Sequence changes in a minibinder against a Pseudomonas acyl-CoA thioesterase

The surface that the binder covered on its target, an acyl-CoA thioesterase from Pseudomonas, had two adjoining parts. One was the exposed edge of a β-strand, bearing both charged and nonpolar side chains. The other was a largely aromatic patch formed by a helix and the loop leading into it. The structures described here, like every effect on binding, came from computational prediction of the interface and were not measured.

Target sequence: MASVIHLEVSWGDCDPAGIVFYPNYFAYFNLATDAFFGGLGVPLGEAMKRHGILGWPMLETRSKFLKPSRFADLLSIETDLVRLGRSSFALRHRLRGADGELRVEGHDERVWARDDAGVLRAEPIAPAVRERLMAVLAVCENS

Starting sequence of the 63-residue binder: MLRVITHIIDELTVYEMEIPESYLDHVIKSFKDAVRRNGDKGFEQYVYDENGKQIKYVEYKPQ

In silico complex, binder last:
């Protein structure tokens, strides 16, 4: 099951020519990830308090850029869970314009992590959260 | 398509981007602008062609 968010590109996301700065796509993926968990009943703020984590930081992204986005574009981001480990997981983000054309496809490796005296530490995903993640894990990821 | 691997100094995240060749200069500029805006110390980028051959290296530390 996929999560979908919609956003309008703001001027603050763009260079002077009105084209989205490439690092800002990763901020969009952070928003999409938070919404994905929110849709599972795990809003980031509550997860931080209930489970004592800093969040789900991105360790690595692999993103394919097919078409740029511009100021005032209406974008959609579809997010799927494609791998679930003990503390880590992988999300796929598919970013499209209003025309439905794929502009960016990203694959994020993220970790359920706490702050341990200023050091980021991976921690096993809380059992109740893991059950919700298992229920939405995409089955098409095998060759 | 080119493969661009970016490491921002003191960040854990590895940013791997696959981009059309014509986008490369804009991607480099975009990261330069981002590290300046964010107050980051800088970044390194490794650029590979479609055969996996490294064709460019970028190191940037704002002044």
């Amino acid at each position: 099951m996929a999560s979908v968010i919609h956003l309008e590109v703001s001027w603050g996301d763009c260079d002077p020519a009105g084209i989205v700065f490439y690092p800002n796509y990763f901020a969009y993926f952070n928003l999409a990830t938070d919404a994905f968990f929110g849709g599972l009943g795990v809003p980031l703020g509550e997860a931080m308090k209930r489970h004592g984590i800093l969040g789900w930081p991105m360790l690595e992204t692999r993103s394919k850029f097919l078409k740029p986005s511009r100021f005032a574009d209406l974008l959609s981001i579809e997010t799927d869970l494609v791998r679930l480990g003990r503390s880590s997981f992988a999300l796929r983000h598919r970013l499209r314009g209003a025309d439905g054309e794929l502009r960016v496809e990203g694959h994020d490796e993220r970790v359920w992590a706490r702050d341990d005296a200023g050091v980021l530490r991976a921690e096993p995903i809380a059992p109740a959260v893991r059950e919700r993640l298992m229920a939405v894990l995409a089955v098409c990821e095998n060759s | 398509m080119l493969r661009v691997i970016t490491h921002i100094i003191d960040e854990l995240t590895v940013y791997e981007m696959e981009i059309p060749e014509s986008y490369l200069d804009h991607v480099i500029k975009s990261f330069k602008d981002a590290v300046r805006r964010n107050g980051d110390k800088g970044f390194e980028q490794y650029v590979y062609d479609e055969n996996g051959k490294q064709i460019k290296y970028v190191e940037y530390k704002p002044q």

In the starting model, the binder's second strand ran along the target's edge strand, with binder V14, E16 and E18 making backbone hydrogen bonds to target L59, T61, S63 and F65. Between them, binder Y15 and M17 reached toward target F26, while the binder's first helix lay across target F21, Y22 and P23. Each trial introduced several mutations into the parent sequence, meaning the best design so far, and was compared with that parent.

Trial 1 combined I9P with Y15F and scored below the parent sequence. Loop position 9 had no stable target contact with either side chain. On the strand, F15 lay against target F26 and T61 as the tyrosine had, although binder A34 lost its contact with target P23. The missing hydroxyl or the backbone restriction of proline may have mattered, but the contacts did not distinguish them.

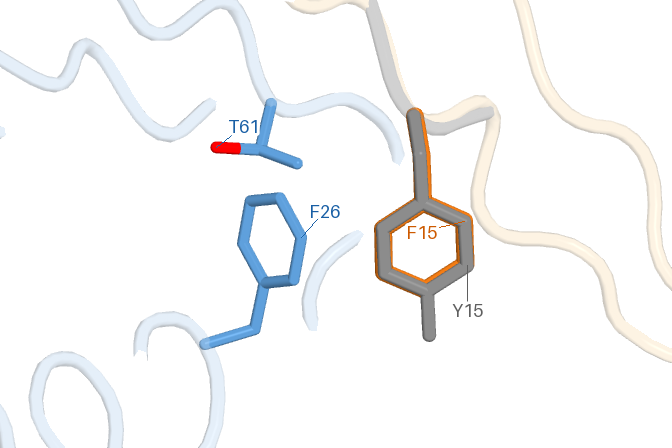
Binder Y15F is shown beside target F26 and T61, with the old side chain in gray, the new one in orange and target residues in blue. Throughout, dashed lines are the polar contacts of just the one model drawn; the discussion ignores those that don't recur across predictions.

In trial 2, the helix mutations Y23T and F31W were predicted to boost binding. Binder Y23 had made a hydrogen bond to the backbone of target L66, whereas T23 only grazed target Y22. Binder F31 had rested on target P23, and the larger tryptophan reached both P23 and F26. Fuller coverage of this nonpolar patch plausibly outweighed the lost hydrogen bond, though neither mutation was tested alone. Both were carried forward.

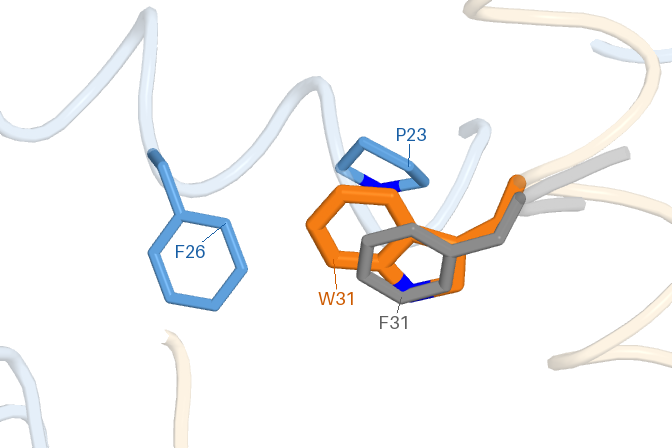
Binder F31W is shown with target P23 and F26.

Y15H and E16S, made in trial 3, sent computed binding sharply down. H15 still met target F26 and T61, and S16 kept the backbone hydrogen bonds and the contact with target R62. Serine even removed a negative charge from beside target E60, but binder M17 lost its contact with target F26. A smaller, more polar ring may have suited F26 poorly, and serine could not complement the positive charge of R62.

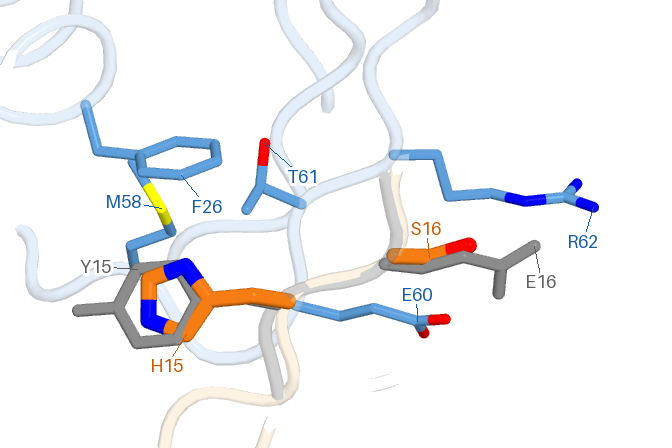
Binder E16S and Y15H appear with target F26, E60, T61 and R62.

Trial 4 introduced L12M, M17S, E18K and V27N, giving a far poorer predicted binder. The binder could not be placed reliably, so only the old contacts offered an explanation. Binder L12 had touched target L120, M17 had sat among target Y22, F26 and F65, and V27 had leaned on Y22 from the helix. Polar residues at 17 and 27 probably undermined this hydrophobic cluster, while lysine at 18 would have put a like charge near target K64.

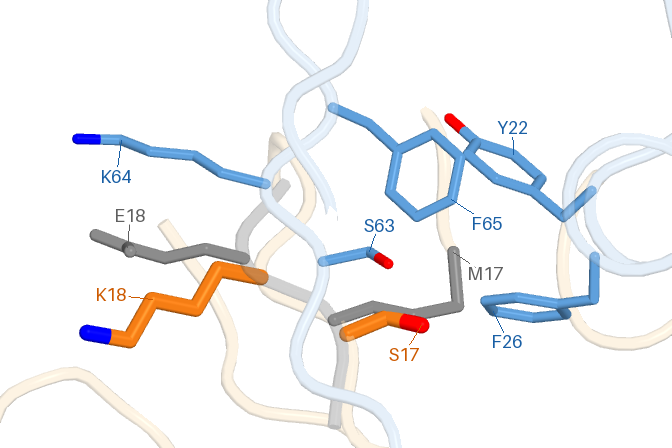
Binder E18K and M17S are drawn with target Y22, F26, K64 and F65.

The pair E18W and S30W in trial 5 was computed to be strongly unfavorable. W18 preserved the strand pairing and the contact with target K64, but offered that lysine no opposite charge. On the helix, W30 added target P23 to its neighbors F21 and Y22, while giving up the serine's hydrogen bond to the Y22 backbone. Binder I19 gained a contact, but D33, A34 and R37 lost theirs with target F21, P23 and G12, respectively, suggesting that the bulky ring displaced the later part of the helix.

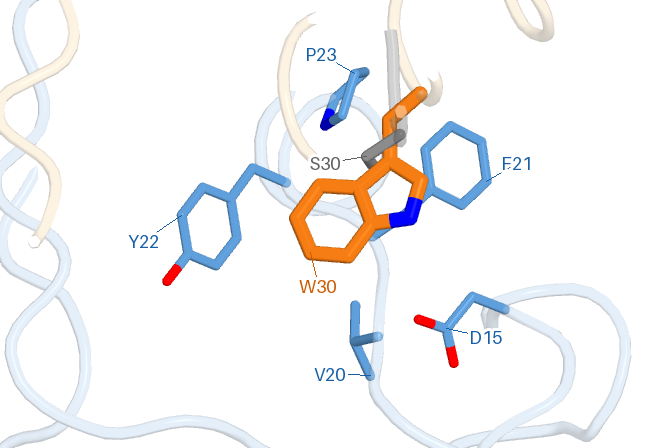
Binder S30W is shown with target F21, Y22 and P23.

With D10G, L12I, P20F and A34Y, trial 6 scored above the parent sequence. Loop position 10 remained without a stable contact, and I12 touched target L120 as leucine had. Binder P20 had only brushed target F65, whereas F20 rested against target L66. On the helix, Y34 presented a broad ring to target P23 in place of a methyl group. Added nonpolar contact was a reasonable explanation, although no single mutation could be credited. All four entered the parent sequence.

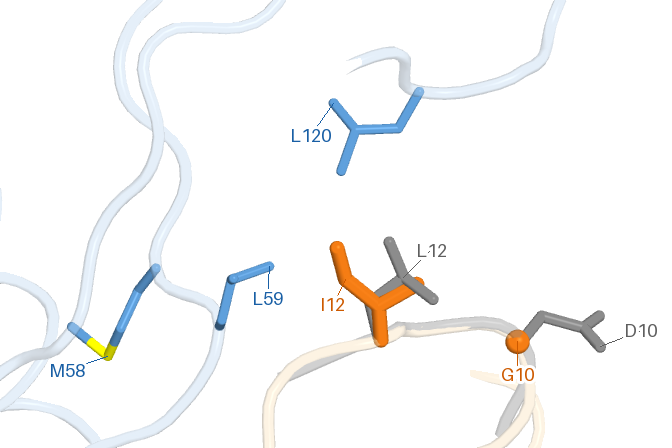
Binder L12I and D10G appear with target M58, L59 and L120.

In trial 7, E18R, I19T, F20Y and D33N were predicted to diminish binding greatly. Y20 and N33 retained the contacts with target L66 and F21, respectively. R18 kept its backbone hydrogen bonds but brought a positive charge close to target K64, and T19 scarcely reached target F65, against which the isoleucine had rested. Repulsion and weaker hydrophobic contact at this end of the strand were the likeliest causes.

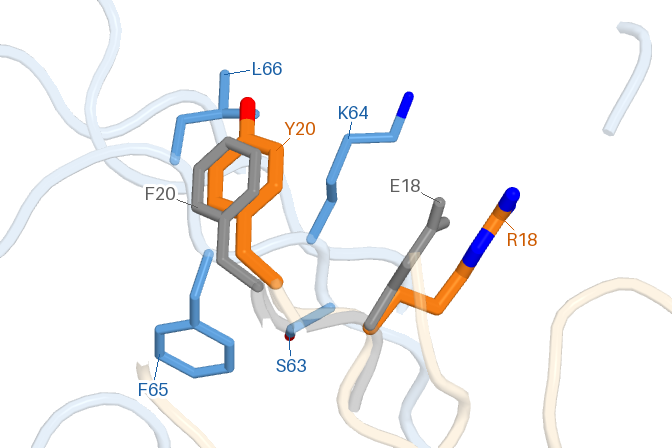
Binder E18R and F20Y are drawn with target K64, F65 and L66.

Trial 8, comprising T13L, V14H, T23L and W31F, scored far below the parent sequence. L13 touched more of the target strand but lost the threonine's hydrogen bond to the backbone of target M58, and H14 no longer paired with target L59 and T61. L23 made only marginal contacts. Target F26 lost contact with both binder position 31 and M17, so the strand pairing and the aromatic cluster appeared to suffer together.

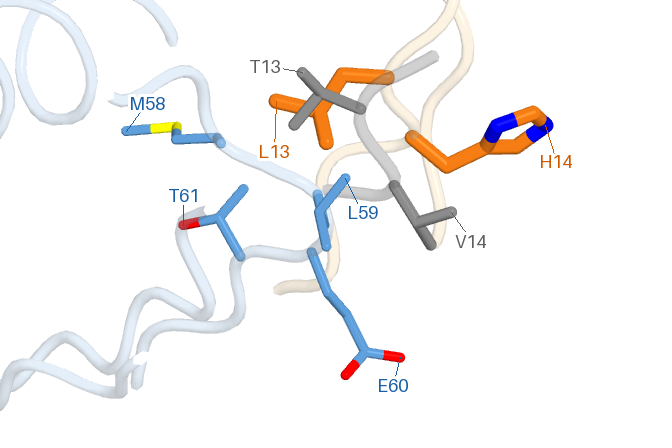
Binder T13L and V14H are shown with target M58, L59, E60 and T61.

E18D and D33P were tested in trial 9, and computed binding went down. D18 kept the strand pairing and gained a salt bridge with target R62. P33 still touched target F21, but binder S30 and R37 lost their packing against target Y22 and F21, respectively. Proline lacks the amide hydrogen that helical hydrogen bonding requires and may have distorted the helix, although a cost from the shorter acid could not be excluded.

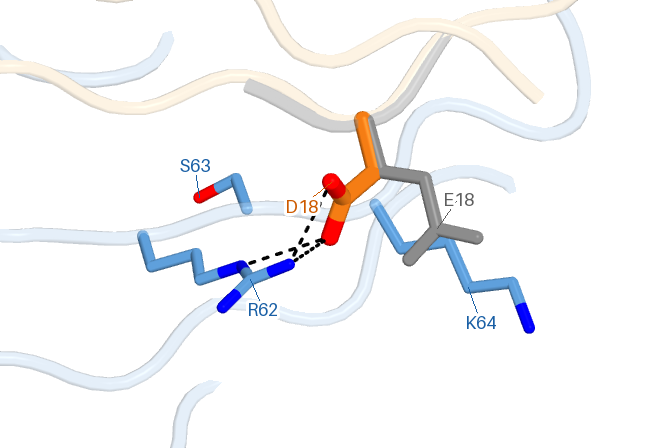
Binder E18D appears with target R62, S63 and K64.

Trial 10 brought together V14Q, E16H, M17W and V27L, a set computed to be highly unfavorable. Q14 stayed paired but lost contact with target E60, H16 formed hydrogen bonds with target E60 and R62, and L27 remained on target Y22. W17 kept the methionine's aromatic partners and also reached target Y25, S63 and V104. These mostly richer contacts did not explain the result, though tryptophan may have crowded a site suited to flexible methionine.

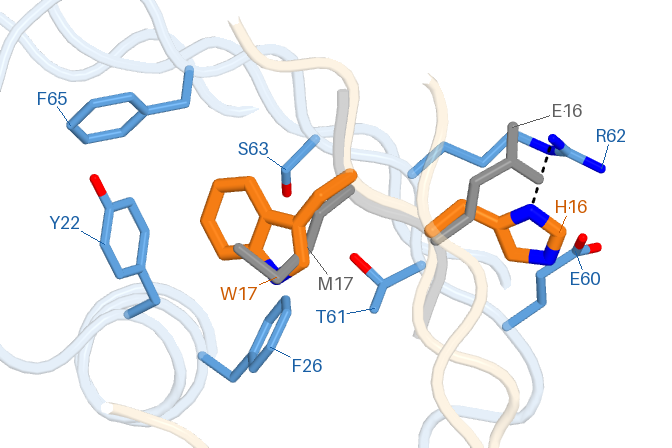
Binder M17W and E16H are drawn with target Y22, F26, E60, R62 and F65.

F20M and R37M, in trial 11, yielded a better predicted binder. M20 only skimmed target F65 and L66, a lighter contact than phenylalanine had made, but binder M1 now reached L66. On the helix, M37 lay against target F21 as arginine had, and binder Y34 joined it there. A more nonpolar setting for the F21 ring may have accounted for the gain. Both mutations were retained.

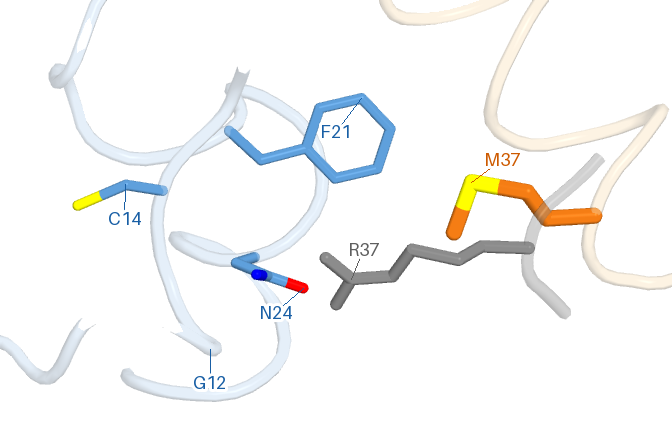
Binder R37M is shown with target G12, C14, F21 and N24.

Trial 12 paired the reversion M37R with K61R and scored below the parent sequence. R37 touched target F21 and made a hydrogen bond to the backbone of target G12, and binder S30 gained one to target Y22. However, binder Y34 left F21 and binder M1 left target L66. Since binder position 61 had no stable target contact in either form, the result supported methionine at 37 without strictly isolating it.

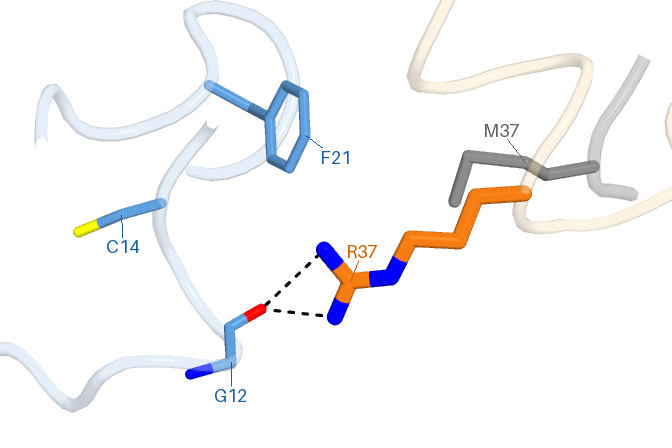
Binder M37R appears with target G12, C14 and F21.

In trial 13, M1H, V14R, S30A and Y34V were predicted to diminish binding. R14 added a salt bridge with target E60, and V34 still touched target F21 and P23. H1, however, lost the methionine's contacts with target K64 and L66, and A30 no longer met target Y22. The new charge pair apparently did not make up for reduced packing elsewhere.

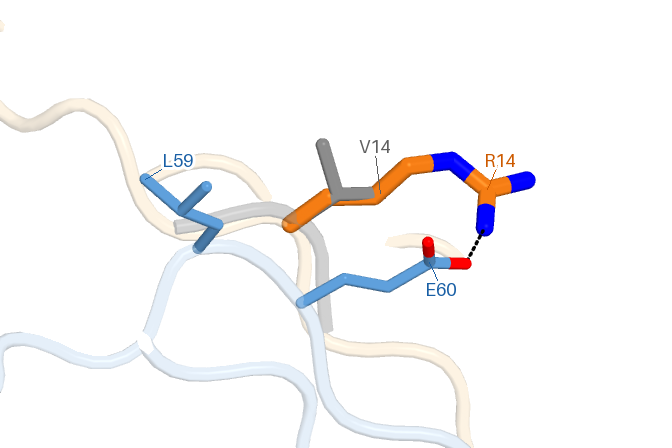
Binder V14R is drawn with target L59 and E60.

When trial 14 combined E18W with S30M, computed binding fell steeply. M30 extended beyond target F21 and Y22 to target D15 and I19, but binder H26 lost contact with Y22, and binder M1 with target L66. W18 again kept the glutamate's contacts without its charge. Its presence in two large losses cast suspicion on it, although both trials also enlarged position 30.

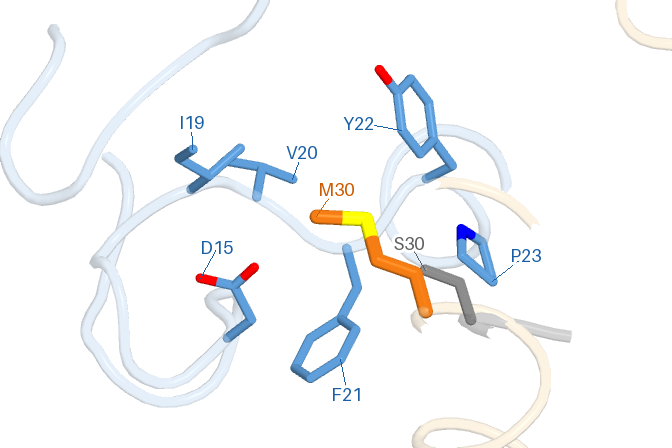
Binder S30M is shown with target D15, I19, F21 and Y22.

The strand mutations V14H and E16K made trial 15 a poorer predicted binder. H14 stayed paired this time, so histidine alone probably had not caused the unpairing in trial 8. Binder E16 had formed a salt bridge with target R62 while lying near the like charge of E60, and K16 bridged to E60 instead. Although that exchange looked reasonable, binder S30 and Y34 lost contact with target F21, and binder M1 with target L66, which may have cost more.

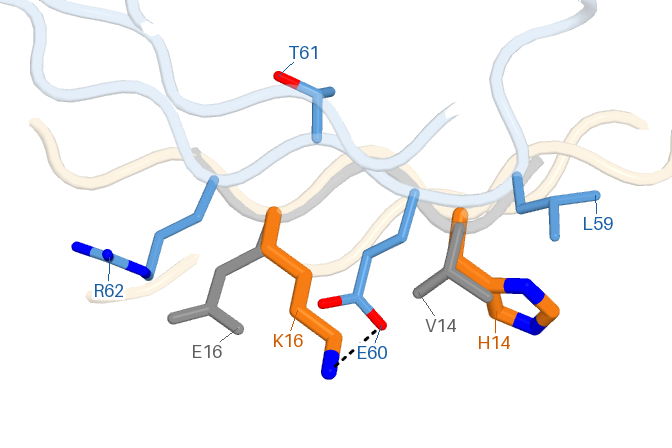
Binder E16K and V14H appear with target L59, E60, T61 and R62.

Trial 16 introduced V14T, M20F, K29E and M37R, which were computed to be unfavorable. T14 preserved the strand pairing, and helix position 29 had no stable contact before or after. F20 returned to target L66, and R37 bonded to the backbone of target G12. As in trial 12, binder Y34 and M1 lost target F21 and L66, respectively, and here binder H26 also left target Y22. The pattern was consistent with undoing the gain of trial 11.

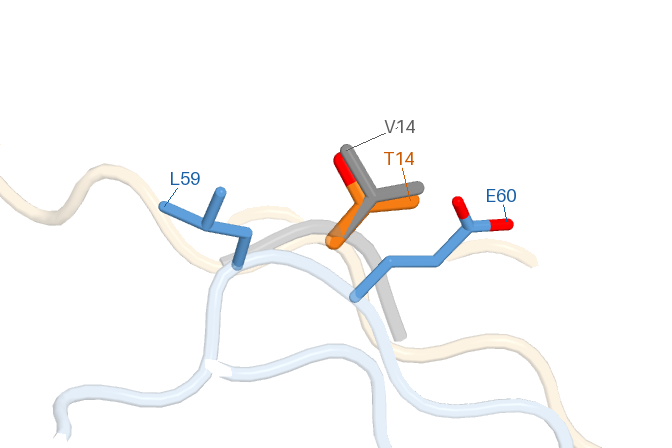
Binder V14T is drawn with target L59 and E60.

The best design overall was that of trial 11, which carried D10G, L12I, P20M, Y23T, F31W, A34Y and R37M. It was a far better predicted binder than the starting design, and its interface was modelled with confidence.

Final sequence: MLRVITHIIGEITVYEMEIMESTLDHVIKSWKDYVRMNGDKGFEQYVYDENGKQIKYVEYKPQ

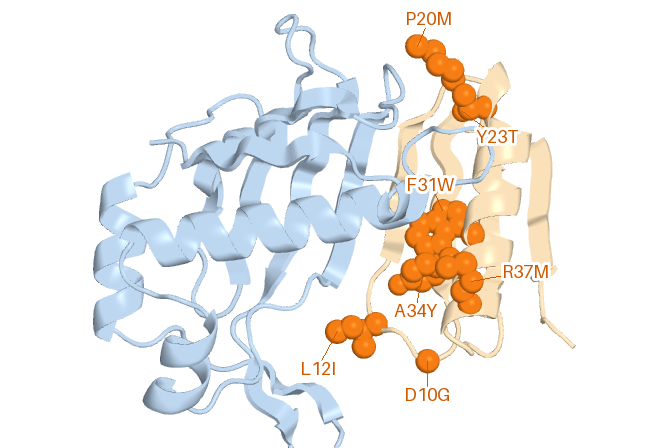
The whole final complex is shown with the target in pale blue, the binder in pale orange and the side chains that differ from the start as orange spheres.

Taken together, the predictions favored a binder strand paired with the target's edge through the backbone of positions 14, 16 and 18, with T13 adding a hydrogen bond to target M58. The preferred strand presented an aromatic Y15, a flexible nonpolar M17 and an aliphatic I19 to the cluster of target Y22, F26 and F65, and kept glutamates at 16 and 18 beside target R62 and K64. On the helix, the favored arrangement had H26 bonded to target D15, a nonpolar V27 and a small S30 against target Y22, large aromatics at 31 and 34 over target P23, and methionine at 37 against target F21.

Because mutations always came in groups, these preferences remained inferences. Within that limit, the predictions argued against polar residues at binder positions 17, 19 and 27, added bulk at 17 or 30, loss of the negative charge at 18, and proline within the helix. Extra contacts or new salt bridges did not ensure better predicted binding, and the favored designs kept the strand pairing intact while covering the aromatic patch more fully.